# Designing a minibinder against a bacterial Fido domain

A tryptophan sits in a loop near the end of this target's chain, offering a broad aromatic face to a binder. The target is a bacterial Fido domain-containing protein, and the rest of the site combines hydrophobic helix surfaces, several charged side chains and stretches of accessible backbone.

Target sequence: MKYPSLEVVLALHEEIIARTGGVSGLRDMALLESALARPQGTFDGRDLYPTLFSKAACLMHSLILNHAFLDGNKRIGVVIAGTLLAMNGYQLEVERQEMVSFALSVAEGKRTVEGIAAWLEAHSKQCWLEES

Starting minibinder, 82 residues: MKKSAKENQEKLLKILKKDDIDDEDVKEAVKLIFKIFDDYDEDDEDDKKFEDEVIELFKNAEDDEKLSSAVALFLFVIFQRL

In silico complex, binder last:
Amino acid sequence: MKYPSLEVVLALHEEIIARTGGVSGLRDMALLESALARPQGTFDGRDLYPTLFSKAACLMHSLILNHAFLDGNKRIGVVIAGTLLAMNGYQLEVERQEMVSFALSVAEGKRTVEGIAAWLEAHSKQCWLEES
Amino acid sequence: MKKSAKENQEKLLKILKKDDIDDEDVKEAVKLIFKIFDDYDEDDEDDKKFEDEVIELFKNAEDDEKLSSAVALFLFVIFQRL
């Protein structure tokens, strides 16, 4: 299982702010590092997020809700979750406006990690790595 | 394809093929990804060849998290059209 690097997340955030506006800057590095590490969390030797889609959902949920950046947390959460899926051979295919609406619902606290995982799985197709 | 689009593609490939990608390389790669996305045409044969080359680098990235993350970001941005 491959995971997005901290360096790419930081560079992506800088570019997102440059393109869309908002206040650049990281409010809390520890909150960012926690969000990036959480998908690999275990309890009693077992993965808390055992599937690719549950890991991607955990990542989206944590990046959006932890508020590690001053601005752009919804956009970063969506793009980095999509990057995790792509790193592991799945392409998220969702119309832009639906993606934005979904991310807002996550930020409003209306979605569980399990609900996000189901949504991501329903909107993703296996691509480029194996048996395609 | 614009000349500047081809130059951006060549610059990105040069970064992705380095033995050791540093933090400044990652910043430049992310900027290039979005510049390339802005001009990308999925029906253009040169753009398609570029995409195929990036996919090949992705298959060979193995344990390099910076390289794997950068390539996967490109693939997501291009296919999702964000």
């Amino acid at each position: 299982m491959k995971y997005p690097s901290l360096e790419v997340v930081l560079a992506l955030h800088e570019e997102i702010i440059a393109r869309t506006g908002g206040v650049s800057g990281l409010r809390d590095m520890a909150l960012l590092e926690s969000a990036l590490a959480r998908p690999q969390g275990t309890f009693d030797g077992r993965d808390l997020y055992p599937t690719l889609f549950s890991k991607a959902a955990c990542l989206m949920h944590s990046l959006i809700l932890n508020h590690a950046f001053l601005d752009g947390n919804k956009r970063i959460g969506v793009v980095i979750a999509g990057t995790l899926l792509a790193m592991n051979g799945y392409q998220l295919e969702v119309e832009r406006q639906e993606m934005v609406s979904f991310a807002l619902s996550v930020a409003e606290g209306k979605r569980t990690v399990e609900g996000i995982a189901a949504w991501l799985e329903a909107h993703s197709k296996q691509c480029w790595l194996e048996e395609s | 394809m614009k000349k500047s689009a081809k130059e951006n593609q060549e610059k990105l490939l040069k970064i992705l093929k380095k033995d050791d990608i540093d933090d400044e390389d990652v910043k430049e790669a992310v900027k290039l990804i979005f510049k390339i996305f802005d001009d990308y045409d999925e029906d253009d044969e040169d753009d398609k060849k570029f995409e195929d080359e990036v996919i090949e680098l992705f298959k060979n990235a193995e344990d390099d998290e910076k390289l794997s993350s950068a390539v996967a970001l490109f693939l997501f941005v291009i296919f999702q059209r964000l």

The tryptophan is the target's W128, and the binder meets it with F58, L75 and F79. The binder's helix 2 runs along the target from E7 to R19, while its helix 4 covers a hydrophobic patch that includes the target's L12, V79 and M87.

All structures here are computed, as is every verdict on whether binding rises, falls or holds; nothing is measured. Each trial mutates the binder and compares the result with the reference, the best design so far.

## The charged helix and the tryptophan

Trial 1 is K27R, in helix 2, and predicted binding is essentially unchanged. The lysine only grazes the target's A11 and E14, whereas arginine forms salt bridges with E7 and E14. Ion pairs at a surface compete with water, which may be why they add so little. The starting design remains the reference.

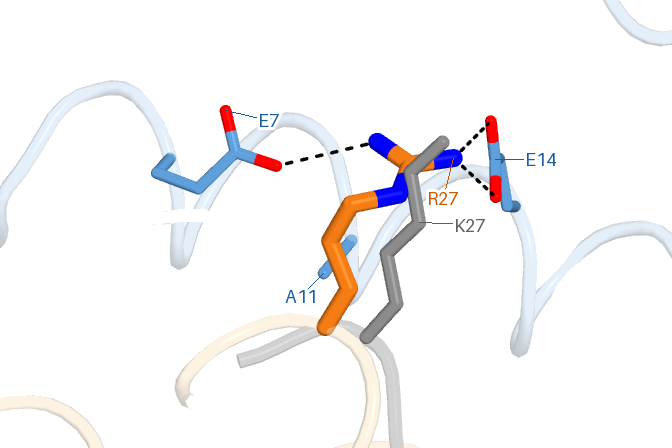
K27R near the target's E7, A11 and E14, with the old side chain in gray, the new one in orange and target residues in blue. Throughout, dashed lines are the polar contacts of just the one model drawn; only those that persist from model to model count as bonds in the text.

Trial 2 combines D38M/L75I, and the modelled interaction gets weaker. Methionine at 38 gives up the aspartate's salt bridge with the target's R19, while isoleucine at 75 still rests against W128. The lost charge pair is the likelier cause, though the mutations are not tested separately. Neither is kept.

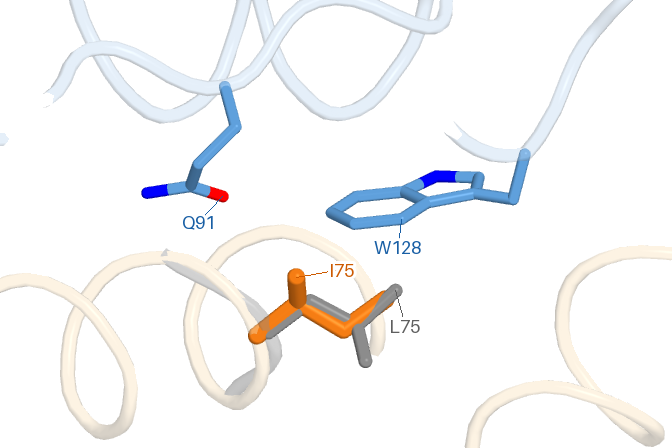
L75I beside the target's Q91 and W128.

Trial 3 makes F76L/F79K in helix 4, and predicted affinity is higher. Leucine at 76 still covers the target's V79 and G82 but no longer reaches L92. Lysine at 79 leaves W128 and stays against Q91, a polar neighbor that may suit it better than it suits an aromatic ring. Nearby, binder Q80 trades contact with M99 for E93. The pair becomes the new reference.

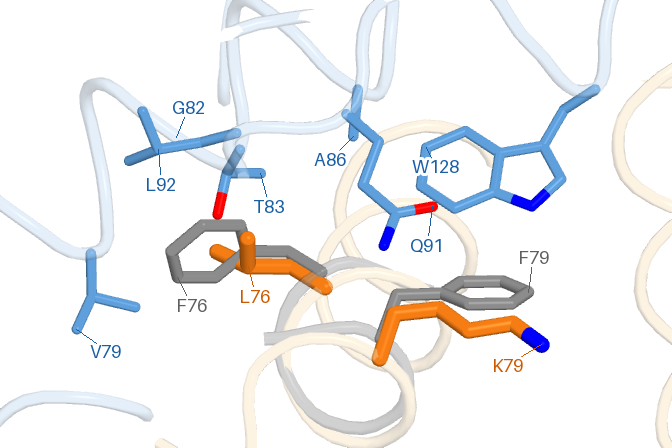
F76L/F79K with the target's V79, G82, Q91, L92 and W128.

In trial 4, E62M/A70Q reduces predicted binding. The loop methionine at 62 gains packing and a backbone hydrogen bond with the target's K2, and position 70 remains only loosely in touch with V8. Binder R81 loses its backbone hydrogen bond to R96, but the contacts give no clear explanation for the decline. Both mutations are dropped.

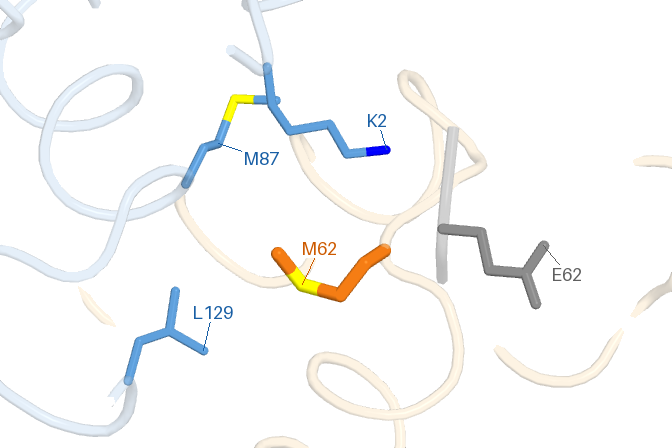
E62M near the target's K2, M87 and L129.

Trial 5 tries A72R/L75K, and predicted affinity is far lower. The model can no longer place the binder reliably. In the reference, A72 nestles against the target's A86 and M87, and L75 lies on W128. Long, charged side chains are plausibly a poor match for these nonpolar surfaces, and the reference stands.

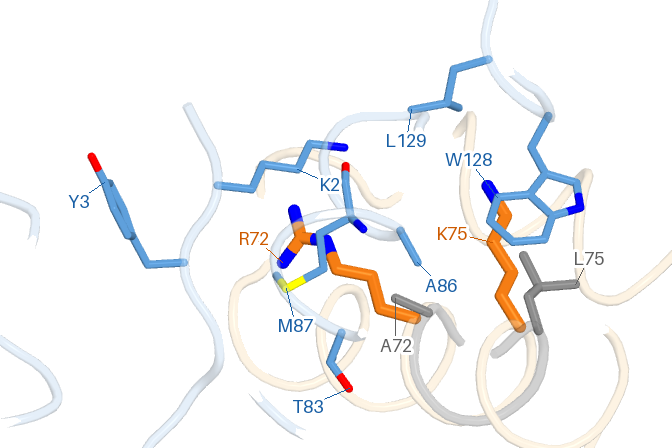
A72R/L75K laid onto the earlier design's pose, near the target's A86, M87 and W128.

## The binder's tail and helix 2

Trial 6 is R81K, and predicted binding stays about level. The arginine's backbone hydrogen bond to the target's R96 gives way to a glancing contact, so that bond appears dispensable. With nothing gained, R81 stays.

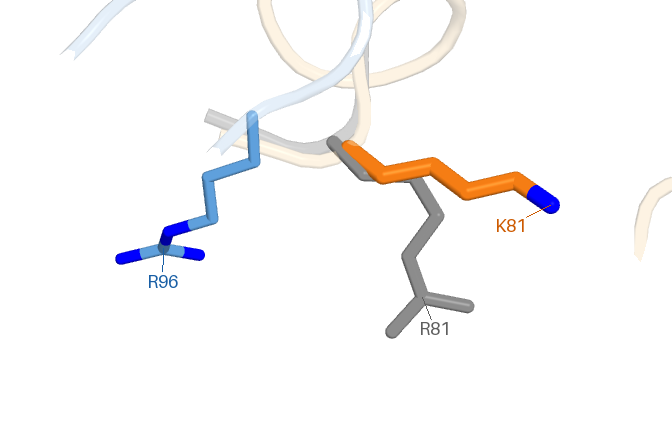
R81K next to the target's R96.

With R81L in trial 7, the modelled interaction weakens. Leucine finds new packing on the target's L92 and M99, but binder Q80 loses its contact with E93 and its hydrogen bond to the V94 backbone, and binder L76 leaves V79. The leucine seems to win its contacts by unsettling its neighbors, and it is not retained.

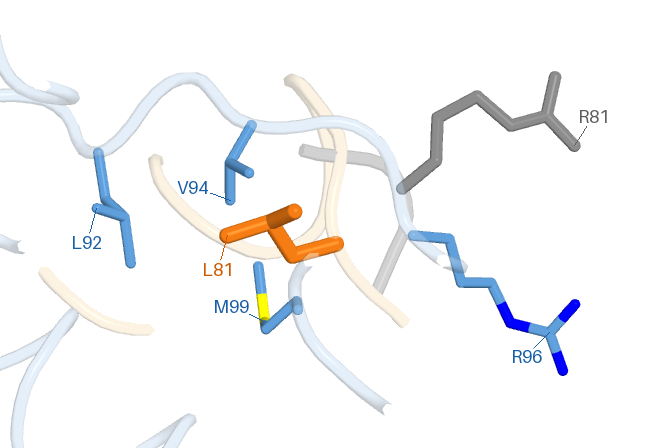
R81L among the target's L92, V94, R96 and M99.

Trial 8 pairs D38S/E65F, and predicted binding is greatly reduced. Serine at 38 makes no lasting contact, leaving the target's R19 without its salt bridge. At 65, a glutamate that skims the target's Y3, S5 and M87 becomes a phenylalanine lying against K2. Both replacements of D38 accompany a decline, though each comes with a second mutation. The reference is unchanged.

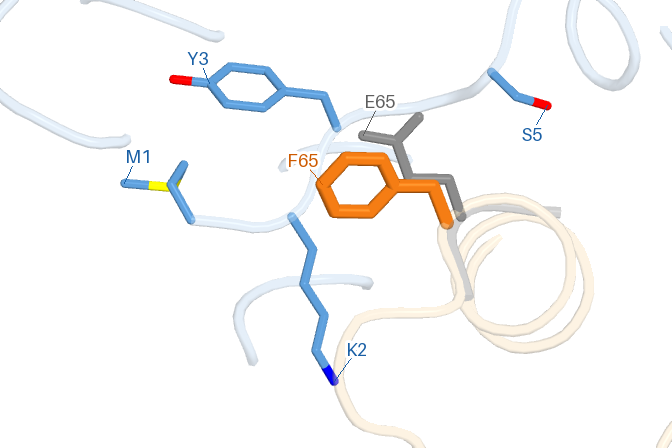
E65F by the target's M1, K2, Y3 and S5.

Trial 9, V26F, gives lower predicted affinity. Valine packs against the target's E7 and V8, and the larger ring shifts to V8 and A11. Binder E65 gains hydrogen bonds to S5, but binder S69 loses its own, and binder V30 and K66 lose their packing on A11 and E7. The extra bulk probably nudges the helices out of place, so valine stays.

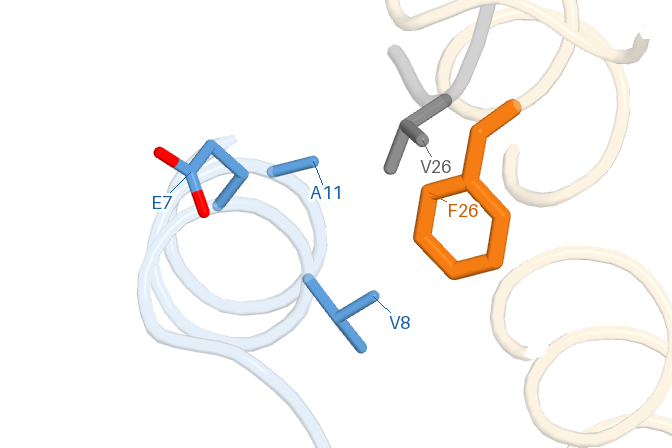
V26F against the target's E7, V8 and A11.

Trial 10 introduces F34D/R81Y, and the modelled interaction becomes much weaker, with no dependable binding geometry. F34 normally spans the target's L12, E15 and R19. Aspartate would remove that broad cover and bring a negative charge close to E15. The tyrosine, replacing an arginine whose backbone bonds to R96, may also contribute. Both are discarded.

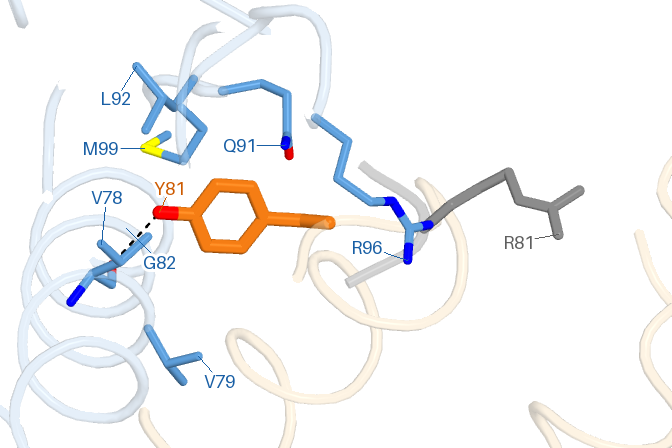
R81Y near the target's V79, L92, R96 and M99.

In trial 11, V30H/L73Y sharply reduces predicted binding. Again the binder's placement is too uncertain to read new contacts. The original V30 and L73 rest on the target's adjacent A11 and L12, where larger rings with polar groups may be hard to accommodate. The reference carries on.

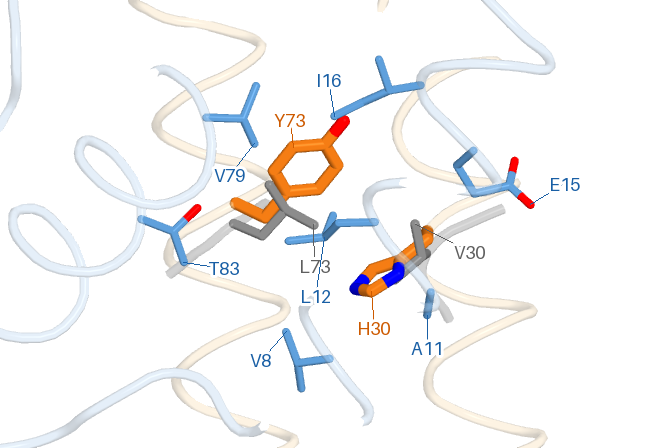
V30H/L73Y around the target's A11, L12, E15 and V79.

## Helix 4 and the target's N-terminus

Trial 12 is E62Q/A72R, and predicted affinity falls steeply. No convincing complex emerges. E62 has only a slight contact with the target's K2 to lose, whereas A72 sits directly on A86 and M87. Since A72R is shared with trial 5, crowding by the arginine is the natural suspect. Neither mutation goes forward.

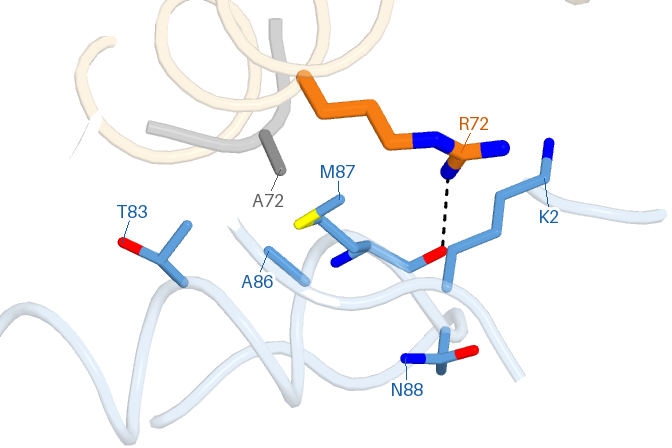
A72R near the target's T83, A86 and M87.

For S69W/K79E in trial 13, predicted binding is reduced. Tryptophan keeps the serine's packing on the target's V8 and M87 but loses its hydrogen bond to the S5 backbone, and binder V26 and K66 come away from E7. Glutamate at 79 still touches Q91. Either the bulk or the charge reversal could be responsible, and both are set aside.

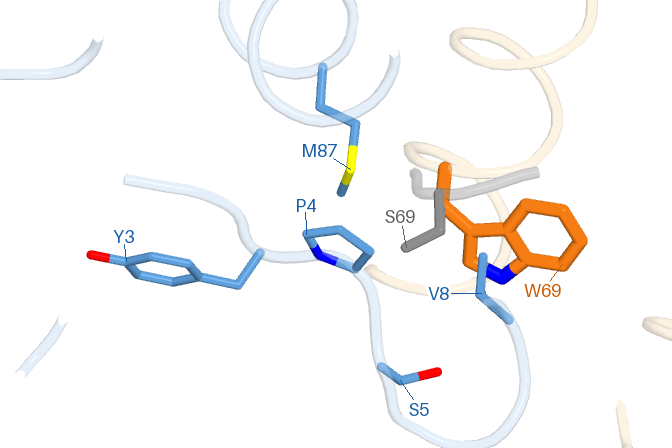
S69W beside the target's P4, S5, V8 and M87.

Trial 14 makes E65Q, and the modelled interaction gets stronger. Where glutamate only brushes the target, glutamine hydrogen-bonds to the backbone of Y3 and P4 and packs against P4 and S5. The side chains are nearly the same size, but an amide can donate hydrogen bonds to backbone carbonyls, which a carboxylate or the phenylalanine of trial 8 cannot. That probably explains the gain, and E65Q joins the reference.

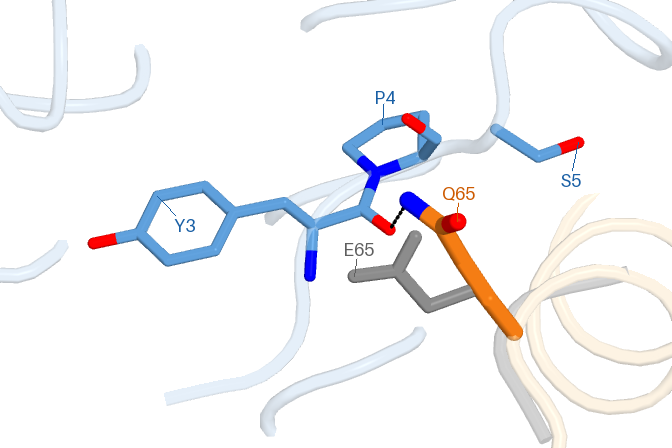
E65Q alongside the target's Y3, P4 and S5.

Trial 15 tests S69M/Q80N, and predicted affinity is much lower. Methionine extends its packing to the target's P4 and T83 but forfeits the S5 hydrogen bond. The shorter asparagine bonds to the backbone of L92 instead of V94, losing the glutamine's packing on L92 and E93. Binder Q65 also loses its bond to P4. Added packing apparently cannot repay these disturbed polar contacts, and the pair is dropped.

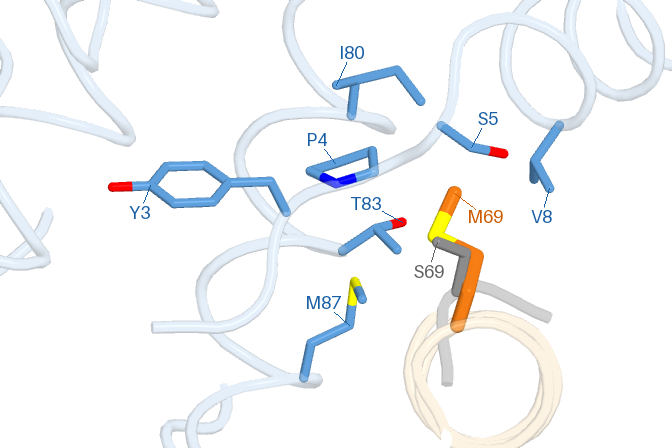
S69M among the target's P4, S5, V8, T83 and M87.

## The hydrophobic patch

Trial 16, L76F, restores the starting residue, and predicted binding is about the same. Phenylalanine covers the target's V79 and G82 as leucine does, and also reaches L92. This indifference suggests that F79K supplied most of the gain in trial 3. The reference keeps leucine.

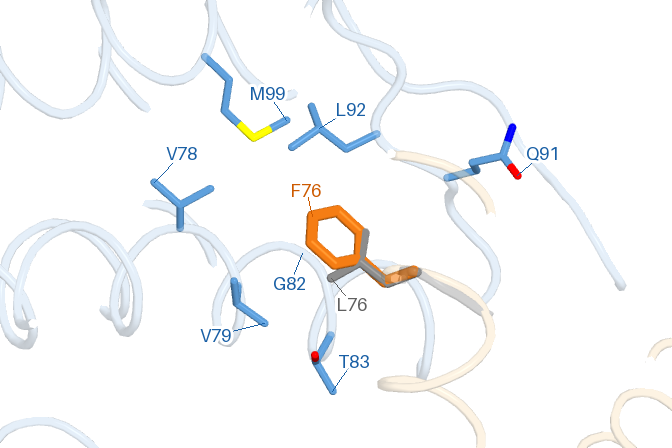
L76F over the target's V79, G82 and L92.

In trial 17, L73F makes the modelled interaction far weaker. The ring keeps the leucine's contact with the target's L12 and adds V79. However, binder F34 loses L12, V26 loses E7, and Q65 loses its hydrogen bond to Y3. Phenylalanine seems to act as a wedge, which would also fit the tyrosine result in trial 11. L73 stays.

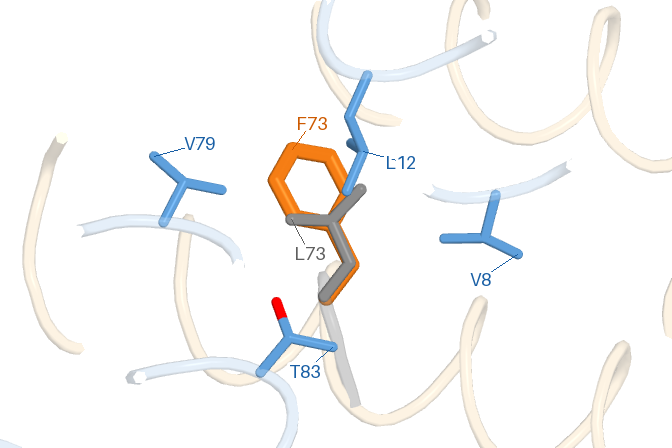
L73F near the target's V8, L12, V79 and T83.

Trial 18 brings F58L/A72G, and predicted binding is improved. Leucine at 58, in helix 3, keeps the target's M87 and exchanges W128 for K2, which binder S68 now touches too. Glycine at 72 only skims T83, A86 and M87, where alanine packed against the latter two. Smaller residues may let the helices settle closer, though neither mutation can take the credit alone. This design becomes the reference.

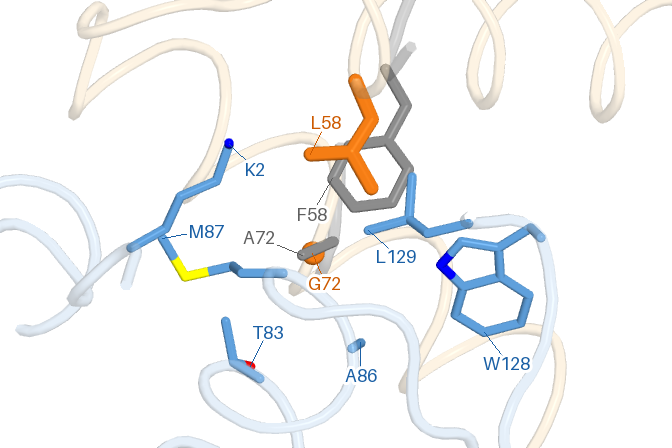
F58L/A72G with the target's K2, A86, M87 and W128.

Trial 19 applies L76F to the updated reference, and predicted affinity holds roughly steady. Phenylalanine again adds the target's L92 to the contacts with V79 and G82, with no clear benefit. Leucine is retained.

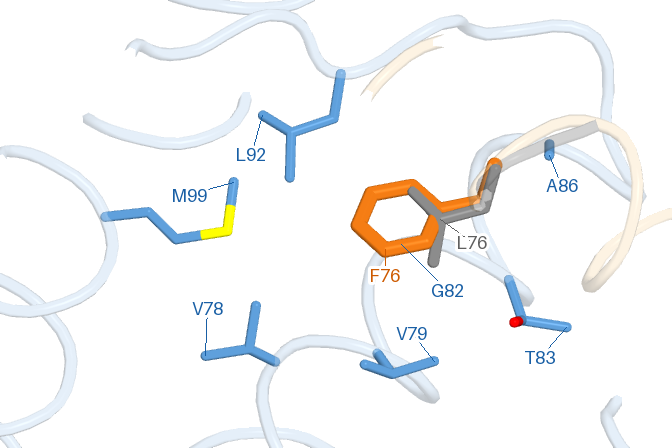
L76F facing the target's V79, G82, L92 and M99.

## What the target wants

The best design overall comes from trial 18 and carries F58L/E65Q/A72G/F76L/F79K. Its predicted binding is much stronger than that of the starting design, and its interface is modelled with confidence.

Final sequence: MKKSAKENQEKLLKILKKDDIDDEDVKEAVKLIFKIFDDYDEDDEDDKKFEDEVIELLKNAEDDQKLSSAVGLFLLVIKQRL

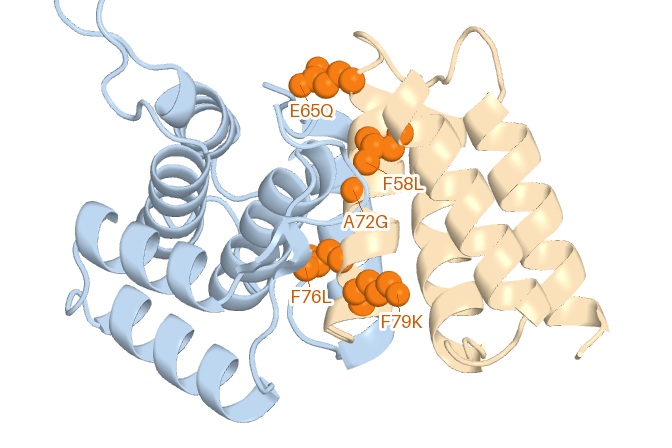
The final complex, with the target in pale blue, the binder in pale orange and the side chains that differ from the start as orange spheres.

The predictions favor a hydrophobic center of carefully matched size. The binder's V26, V30, F34 and L73 cover the target's helix around V8, A11 and L12, and aromatic rings at 26 or 73 are disfavored. Position 76 accepts leucine or phenylalanine over the target's V79 and G82. Position 72 does best when small, with glycine alongside L58 in the best design. The target's W128 is covered by the binder's aliphatic I55 and L75 and appears not to need an aromatic partner.

Around that center, the predictions favor polar side chains that reach the target's backbone: Q65 to Y3 and P4, S69 to S5, and Q80 to V94. Glutamine at 65 has the clearest support, since it is tested alone. Evidence from paired mutations also favors the binder's D38 opposite the target's R19, and its K79 beside Q91. Arginine and lysine serve about equally at binder positions 27 and 81.

The changes to avoid are bulk at 69 or 72, charge on the hydrophobic contacts at 34 or 75, and leucine at 81. On this surface, a side chain that gains contacts by displacing its neighbors tends to lower predicted affinity.